# Side-chain requirements of a minibinder against an Aeromonas DNA-binding protein

Target, a DNA-binding protein from Aeromonas: MNDKTAPSVGASGLYLVGAVAGVKTDSFRNGEQQIIRHTVGVRITTVDAYGGETSELVEVRLPQAAVDAGLPRQLEGLRGQTLSLPVWVQAYTGKRGAGFALMLDSKQQILGL

Starting minibinder, 78 residues: DRALNVPKAELAAMTRPEVKAYLRRLAAWMSKHVPNAPERLDFLGYDGKLAGAVRRVRRGDRYEHEALFADEPPALPQ

Predicted complex (target, then binder):
């Protein structure tokens, strides 16, 4: 069953690879509560067909456990460094149309940290 | 497709067919709903090697996403 999967279980899964651009903090109200959201920006650079570089910024949401552990401050110190961020996908359609978020898996090691 | 909202522990436990199904659904979702989705997401297998990926591809003047698998080259020349 899982006898051949004994190697590093923490290495298996979905990853976003890119350079840390920074961390932002947003707040918004949900009814009478204020919600604080922390997000790391990850810059991905690609080379187009003519050899020119283009880049995009991809956001990964930081769960509160990672924030409480000090991850935002660590990431700010790593601006420009390439990391492999373990993520999972939160996708939905509904009230506000389609939504898509990459969520950091705070129980896994960020590769390159 | 609600199968996209898979926690990390379940991602890590996927079999190869489950990984392929997940990446195909993710690519289809991104193509349909999220044209600004990331250019690349990598799925590493239990041995730490790349098992597959979702990559953004340009089709004419727009982007789509497609799933790629490390253990499955193009189907016909096998």
């Amino acid at each position: 069953m899982n006898d051949k999967t004994a190697p590093s279980v923490g290495a298996s899964g979905l990853y976003l690879v890119g350079a840390v651009a920074g961390v932002k903090t947003d707040s918004f109200r949900n009814g009478e509560q204020q919600i604080i959201r922390h997000t790391v920006g990850v810059r991905i650079t690609t080379v187009d067909a003519y050899g020119g570089e283009t880049s995009e910024l991809v956001e990964v949401r930081l769960p509160q456990a990672a924030v409480d552990a000090g991850l935002p401050r660590q990431l700010e110190g790593l601006r420009g460094q390439t990391l492999s961020l373990p993520v999972w996908v939160q996708a939905y359609t509904g009230k506000r149309g389609a939504g898509f978020a990459l969520m950091l898996d705070s129980k896994q090691q960020i590769l390159g940290l | 497709d609600r199968a996209l909202n898979v926690p990390k522990a379940e991602l890590a436990a996927m079999t190869r067919p489950e990984v392929k199904a997940y990446l195909r659904r993710l690519a289809a979702w991104m193509s349909k709903h999220v044209p600004n989705a990331p250019e690349r997401l990598d799925f590493l297998g239990y041995d730490g090697k790349l098992a597959g990926a979702v990559r953004r591809v340009r089709r004419g003047d727009r982007y789509e996403h497609e799933a790629l698998f490390a253990d499955e080259p193009p189907a016909l020349p096998q």

The site lay mainly on the target's β-strands. The binder's first strand paired with target Gly13 and Tyr15, its second helix covered target Ala91, Ala98 and Phe100, and its first helix approached target Trp88 and Asp105. All structures and outcomes were computed rather than measured, and may be mistaken. Each variant was built on and compared with the working design, the best one up to that point.

## 1. Phe43→Tyr

Phe43, in the binder's first strand, rested against target Gly13 and Leu14. With tyrosine there, predicted binding was greatly improved, and the variant became the working design. The ring kept both contacts, and binder Leu11 reached target Leu14. The hydroxyl may suit the nearby polar backbone, although the contacts hardly explained so large a gain.

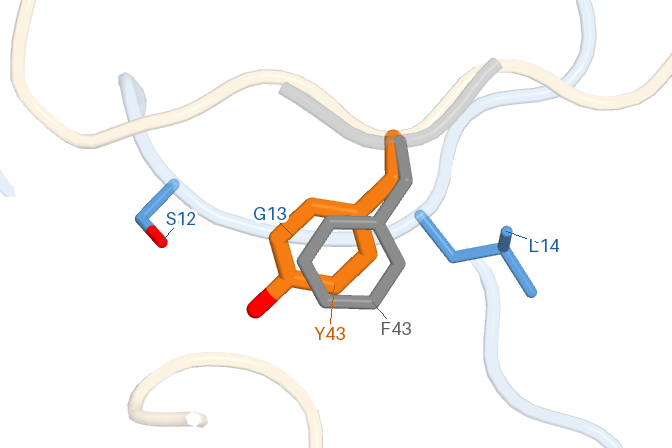
Phe43→Tyr, with the old side chain gray, the new one orange, and target Ser12, Gly13 and Leu14 blue. Throughout, dashed lines are the polar contacts of just the one model drawn; a bond that most other predictions lack is treated as absent in the text.

## 2. Lys8→Met

In the binder's first helix, Lys8 touched target Trp88 and Asp105. The methionine variant ranked far worse. Met8 met target Asp105 and Gln108, while binder Leu11 and Tyr43 lost target Leu14. Methionine is long but uncharged, suggesting that a positive charge mattered beside the acidic Asp105.

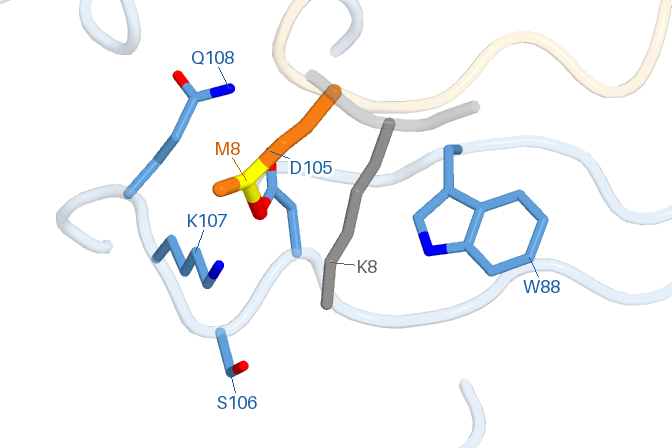
Lys8→Met beside target Trp88, Asp105 and Gln108.

## 3. Lys8→Asp

Aspartate replaced the same lysine, next to target Trp88 and Asp105. The modelled interaction became much weaker, so lysine stayed. Asp8 touched both residues but brought its negative charge close to that of Asp105, probably causing repulsion.

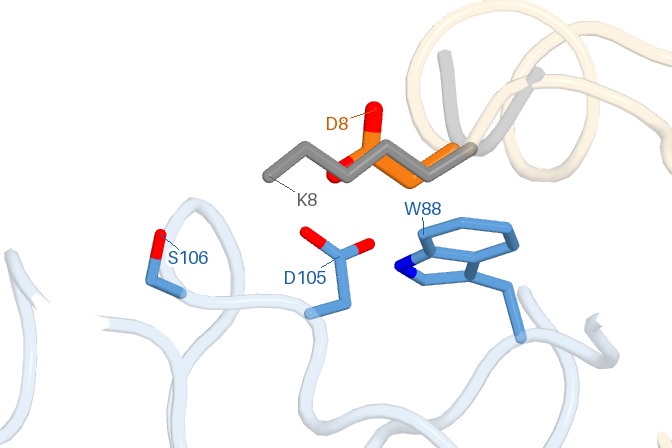
Lys8→Asp with target Trp88, Asp105 and Ser106.

## 4. Gly48→Leu

Binder Gly48 sat in a loop without steady target contact. Leucine sharply reduced predicted binding and was not kept. It made no lasting contact either, but the binder adopted a different pose. The loop may need a backbone conformation accessible mainly to glycine.

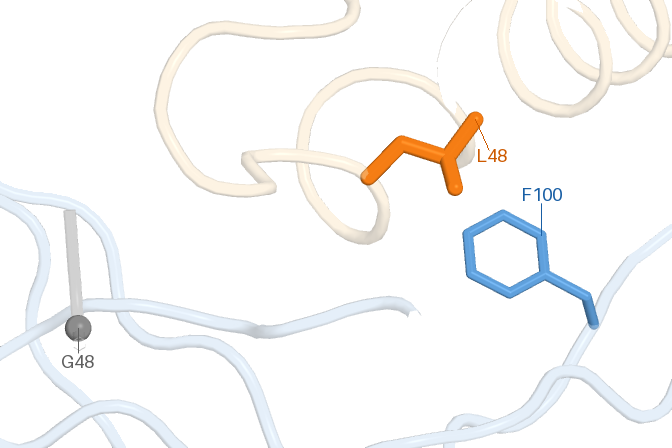
Gly48→Leu with target Phe100, the old binder superimposed on the new pose.

## 5. Glu39→Ser

Glu39, in the loop before the binder's first strand, touched target Thr46 and made a backbone hydrogen bond to target Glu56. Serine ranked better and entered the working design. It kept that bond and added another to Glu56; binder Arg40 gained target Ile44, while binder Leu41 lost target Leu102. A small hydroxyl side chain plausibly suited the acidic neighbour better than a second carboxylate.

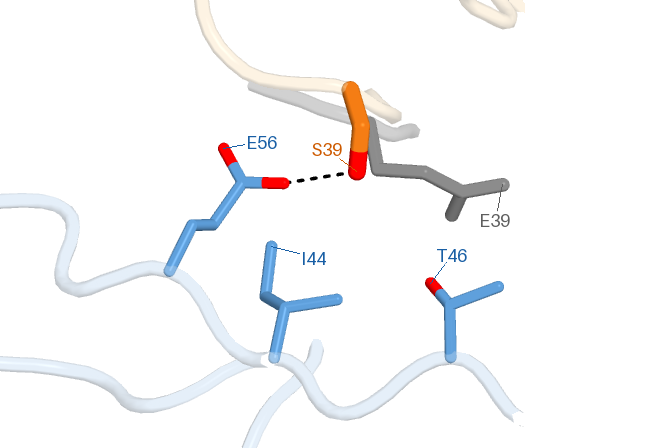
Glu39→Ser near target Ile44, Thr46 and Glu56.

## 6. Tyr46→Pro

The binder's loop residue Tyr46 lay against target Ser12. Proline left predicted binding essentially unchanged, and the working design stood. Pro46 only grazed Ser12, while binder Leu26 and Leu41 gained target Val89 and Leu102, respectively. The aromatic ring appeared dispensable.

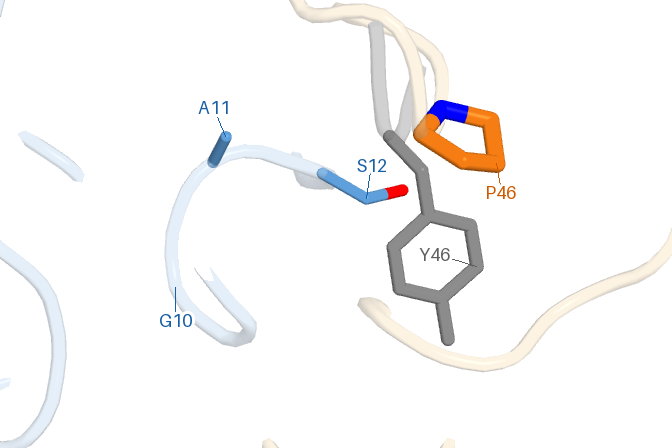
Tyr46→Pro beside target Gly10, Ala11 and Ser12.

## 7. Asp61→Asn

Asp61 occupied a binder loop away from the target. The asparagine variant ranked about the same and was not adopted. Asn61 also stayed clear of the interface, which probably made its charge unimportant. Binder Leu26 and Leu41 gained the same contacts as in variant 6, again without evident benefit.

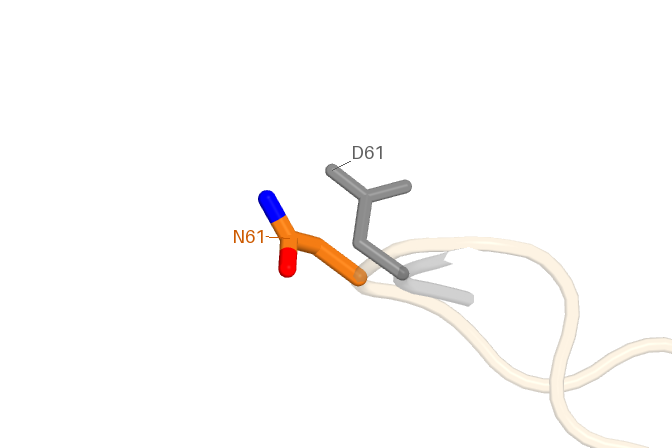
Asp61→Asn, with no target residue near enough to draw.

## 8. Tyr22→Ile

Tyr22, in the binder's second helix, only brushed target Val89. Predicted binding was weaker with isoleucine, so tyrosine remained. Ile22 had no steady target contact, and the first helix rearranged its contacts: binder Lys8 and Leu11 lost target Trp88, and Lys8 gained target Ser12 and Gln108. Tyrosine may have helped position that helix.

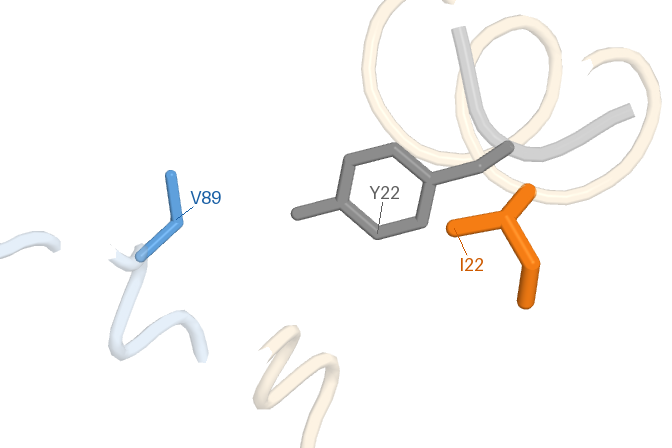
Tyr22→Ile near target Val89.

## 9. Pro38→Ile, Ser39→Ala and Arg40→Phe

Binder Pro38 touched target Val58 and Phe100, Ser39 hydrogen-bonded to target Glu56, and Arg40 lay on target Ile44. Mutating all three weakened the modelled interaction, and none was retained. Ile38 exchanged Phe100 for Glu56, Ala39 lost the hydrogen bonds, and Phe40 stayed on Ile44. The lost bonds were a plausible cause, but the effects could not be separated.

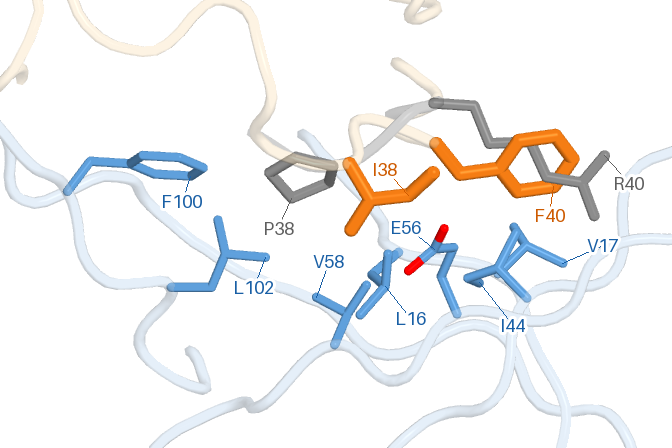
Pro38→Ile and Arg40→Phe among target Ile44, Glu56, Val58 and Phe100.

## 10. Tyr43→Pro

Binder Tyr43 covered target Gly13 and Leu14. With proline, predicted binding was far weaker, and tyrosine was kept. Pro43 scarcely reached either residue, and binder Ser39 lost its bonds to target Glu56. Proline lacks both the aromatic ring and a backbone NH, and probably distorted the strand.

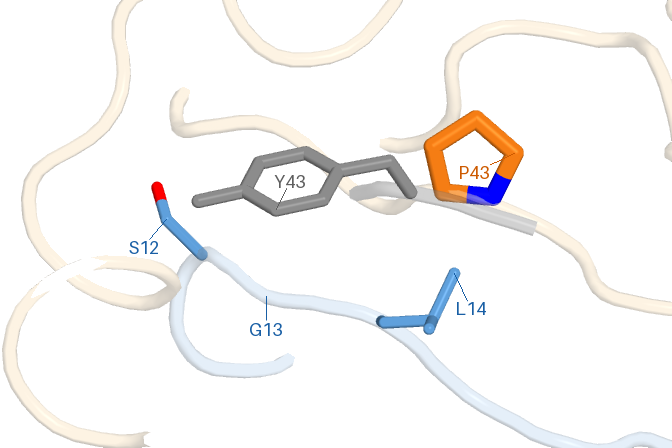
Tyr43→Pro against target Ser12, Gly13 and Leu14.

## 11. Leu11→Ala

Leu11, in the binder's first helix, contacted target Leu14 and Trp88. Shortening it to alanine reduced predicted binding, and the mutation was dropped. Alanine lost both contacts and merely skimmed target Ser12; a methyl group was probably too small for this hydrophobic patch.

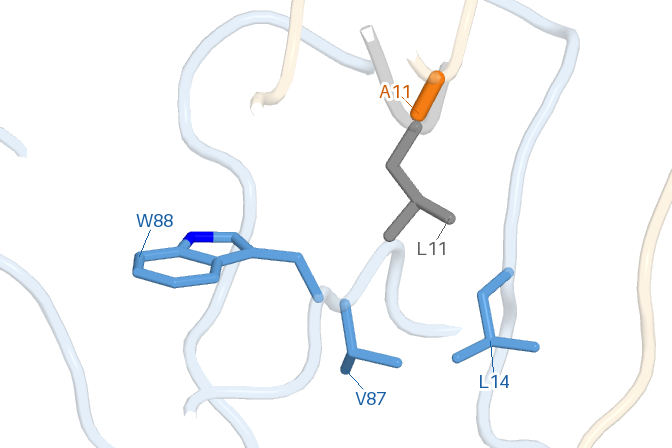
Leu11→Ala facing target Leu14, Val87 and Trp88.

## 12. Ala12→Ser, Tyr43→Leu and Leu44→Phe

Binder Ala12 made a backbone hydrogen bond to target Ser12, Tyr43 touched target Gly13 and Leu14, and Leu44 paired with Gly13 while contacting target Tyr15. The combination ranked far worse and was discarded. The new serine lost the bond, whereas Leu43 and Phe44 kept the strand contacts, Phe44 adding target Ala6 and Pro7. Binder Leu11 lost target Leu14 and Trp88, so disturbed packing may have contributed, though no single mutation could be blamed.

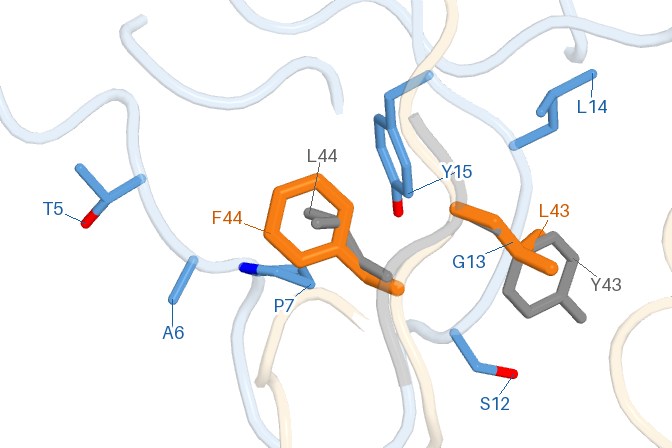
Tyr43→Leu and Leu44→Phe with target Ala6, Pro7, Gly13, Leu14 and Tyr15.

## 13. Asn5→Gln, Tyr22→Trp and Leu44→Gln

Binder Asn5 touched target Gln90 and hydrogen-bonded to the backbone of target Ala91; Tyr22 grazed target Val89, and Leu44 engaged target Gly13 and Tyr15. The modelled interaction grew much weaker, leaving the working design as it was. Gln5 lost Ala91, Trp22 reached target Leu14, and Gln44 preserved the strand pairing. The pose shifted, and binder Leu11 again lost its partners. Tryptophan's bulk or the missing bond may have mattered, but neither was isolated.

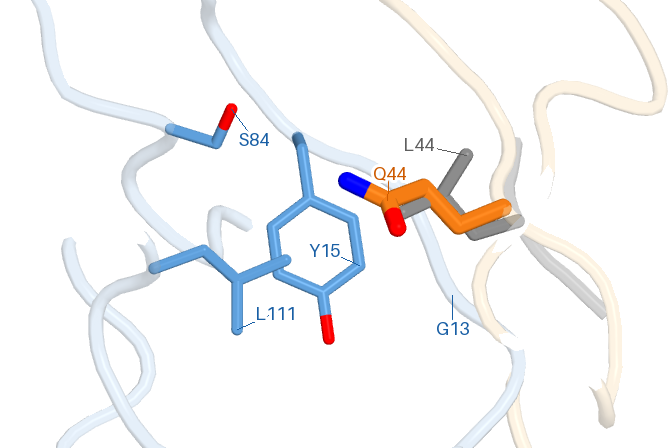
Leu44→Gln among target Gly13, Tyr15, Ser84 and Leu111.

## 14. Val6→Ile, Ala37→Gly and Tyr46→Pro

In the binder's loops, Val6 lightly touched target Trp88, Ala37 rested on target Phe100, and Tyr46 met target Ser12. Predicted binding improved, and all three mutations joined the working design. The new residues made only glancing contacts: Ile6 with target Trp88 and Val89, Gly37 with target Glu56, and Pro46 with Ser12. Binder Leu26 and Leu41 gained target Val89 and Leu102, but had done so in neutral variants too, so the contacts left the improvement unexplained. Since Pro46 alone was neutral, the gain probably involved one or both of the others.

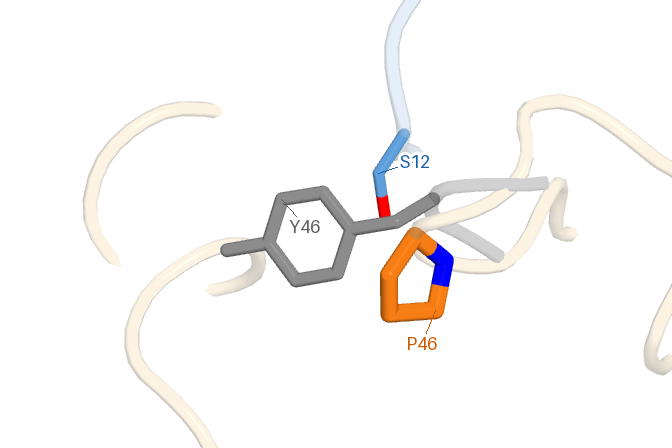
Tyr46→Pro beside target Ser12, the old binder superimposed on the new pose.

## 15. Leu41→Glu

Leu41, in the binder's first strand, nestled among target Leu14, Leu16 and Leu102. Glutamate greatly reduced predicted binding and was rejected. It retained only Leu14, and a carboxylate among these leucines would probably shed water without finding a compensating partner.

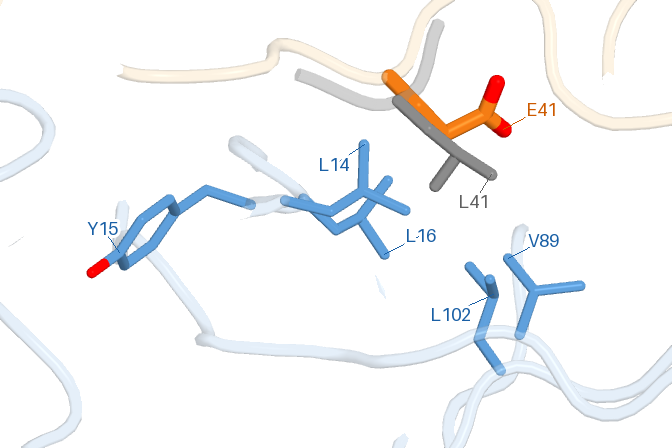
Leu41→Glu facing target Leu14, Leu16 and Leu102.

## 16. Tyr43→Pro

In the updated working design, binder Tyr43 hydrogen-bonded to target Ser12 and lay on target Gly13. Proline again ranked far worse and was not kept. The binder could not be placed reliably, so no new contacts could be read, although the result was consistent with a disrupted strand.

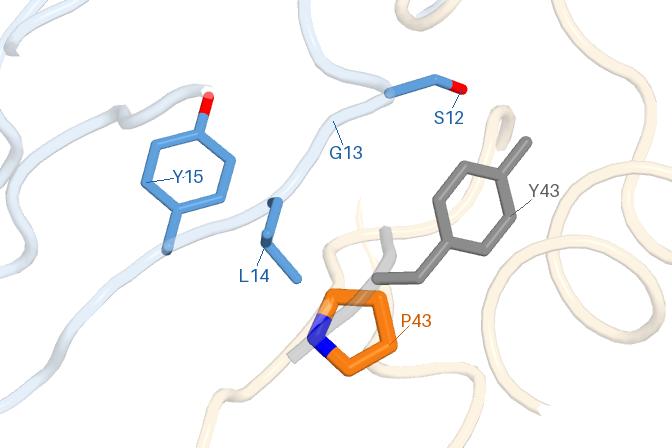
Tyr43→Pro with target Ser12, Gly13, Leu14 and Tyr15.

## The final design and what the predictions favored

Variant 14 was the best overall and ranked far better than the start, with a confidently predicted interface. It carried Val6→Ile, Ala37→Gly, Glu39→Ser, Phe43→Tyr and Tyr46→Pro.

Final sequence: DRALNIPKAELAAMTRPEVKAYLRRLAAWMSKHVPNGPSRLDYLGPDGKLAGAVRRVRRGDRYEHEALFADEPPALPQ

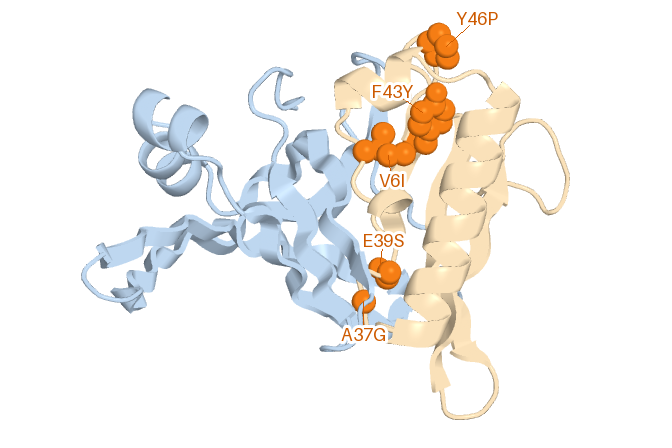
The final complex, with the target pale blue, the binder pale orange, and side chains that differ from the start as orange spheres.

The predictions favored a binder strand paired with target Gly13 and Tyr15, bearing tyrosine at position 43 and a hydrophobic residue at 41 against the target's leucines. Around it, they favored lysine at 8 near target Asp105, leucine over alanine at 11, and a small hydrogen-bond donor at 39 beside target Glu56. Binder Asn5 bonded to target Ala91, and binder Trp29, Met30, Val34 and Pro38 covered target Phe100, though none of these was varied alone.

The changes to avoid were acidic residues at binder positions 8, 39 and 41, and proline at 43. Binder positions 46 and 61 tolerated substitution, but Tyr22 and Gly48 were better retained despite making little or no contact with the target.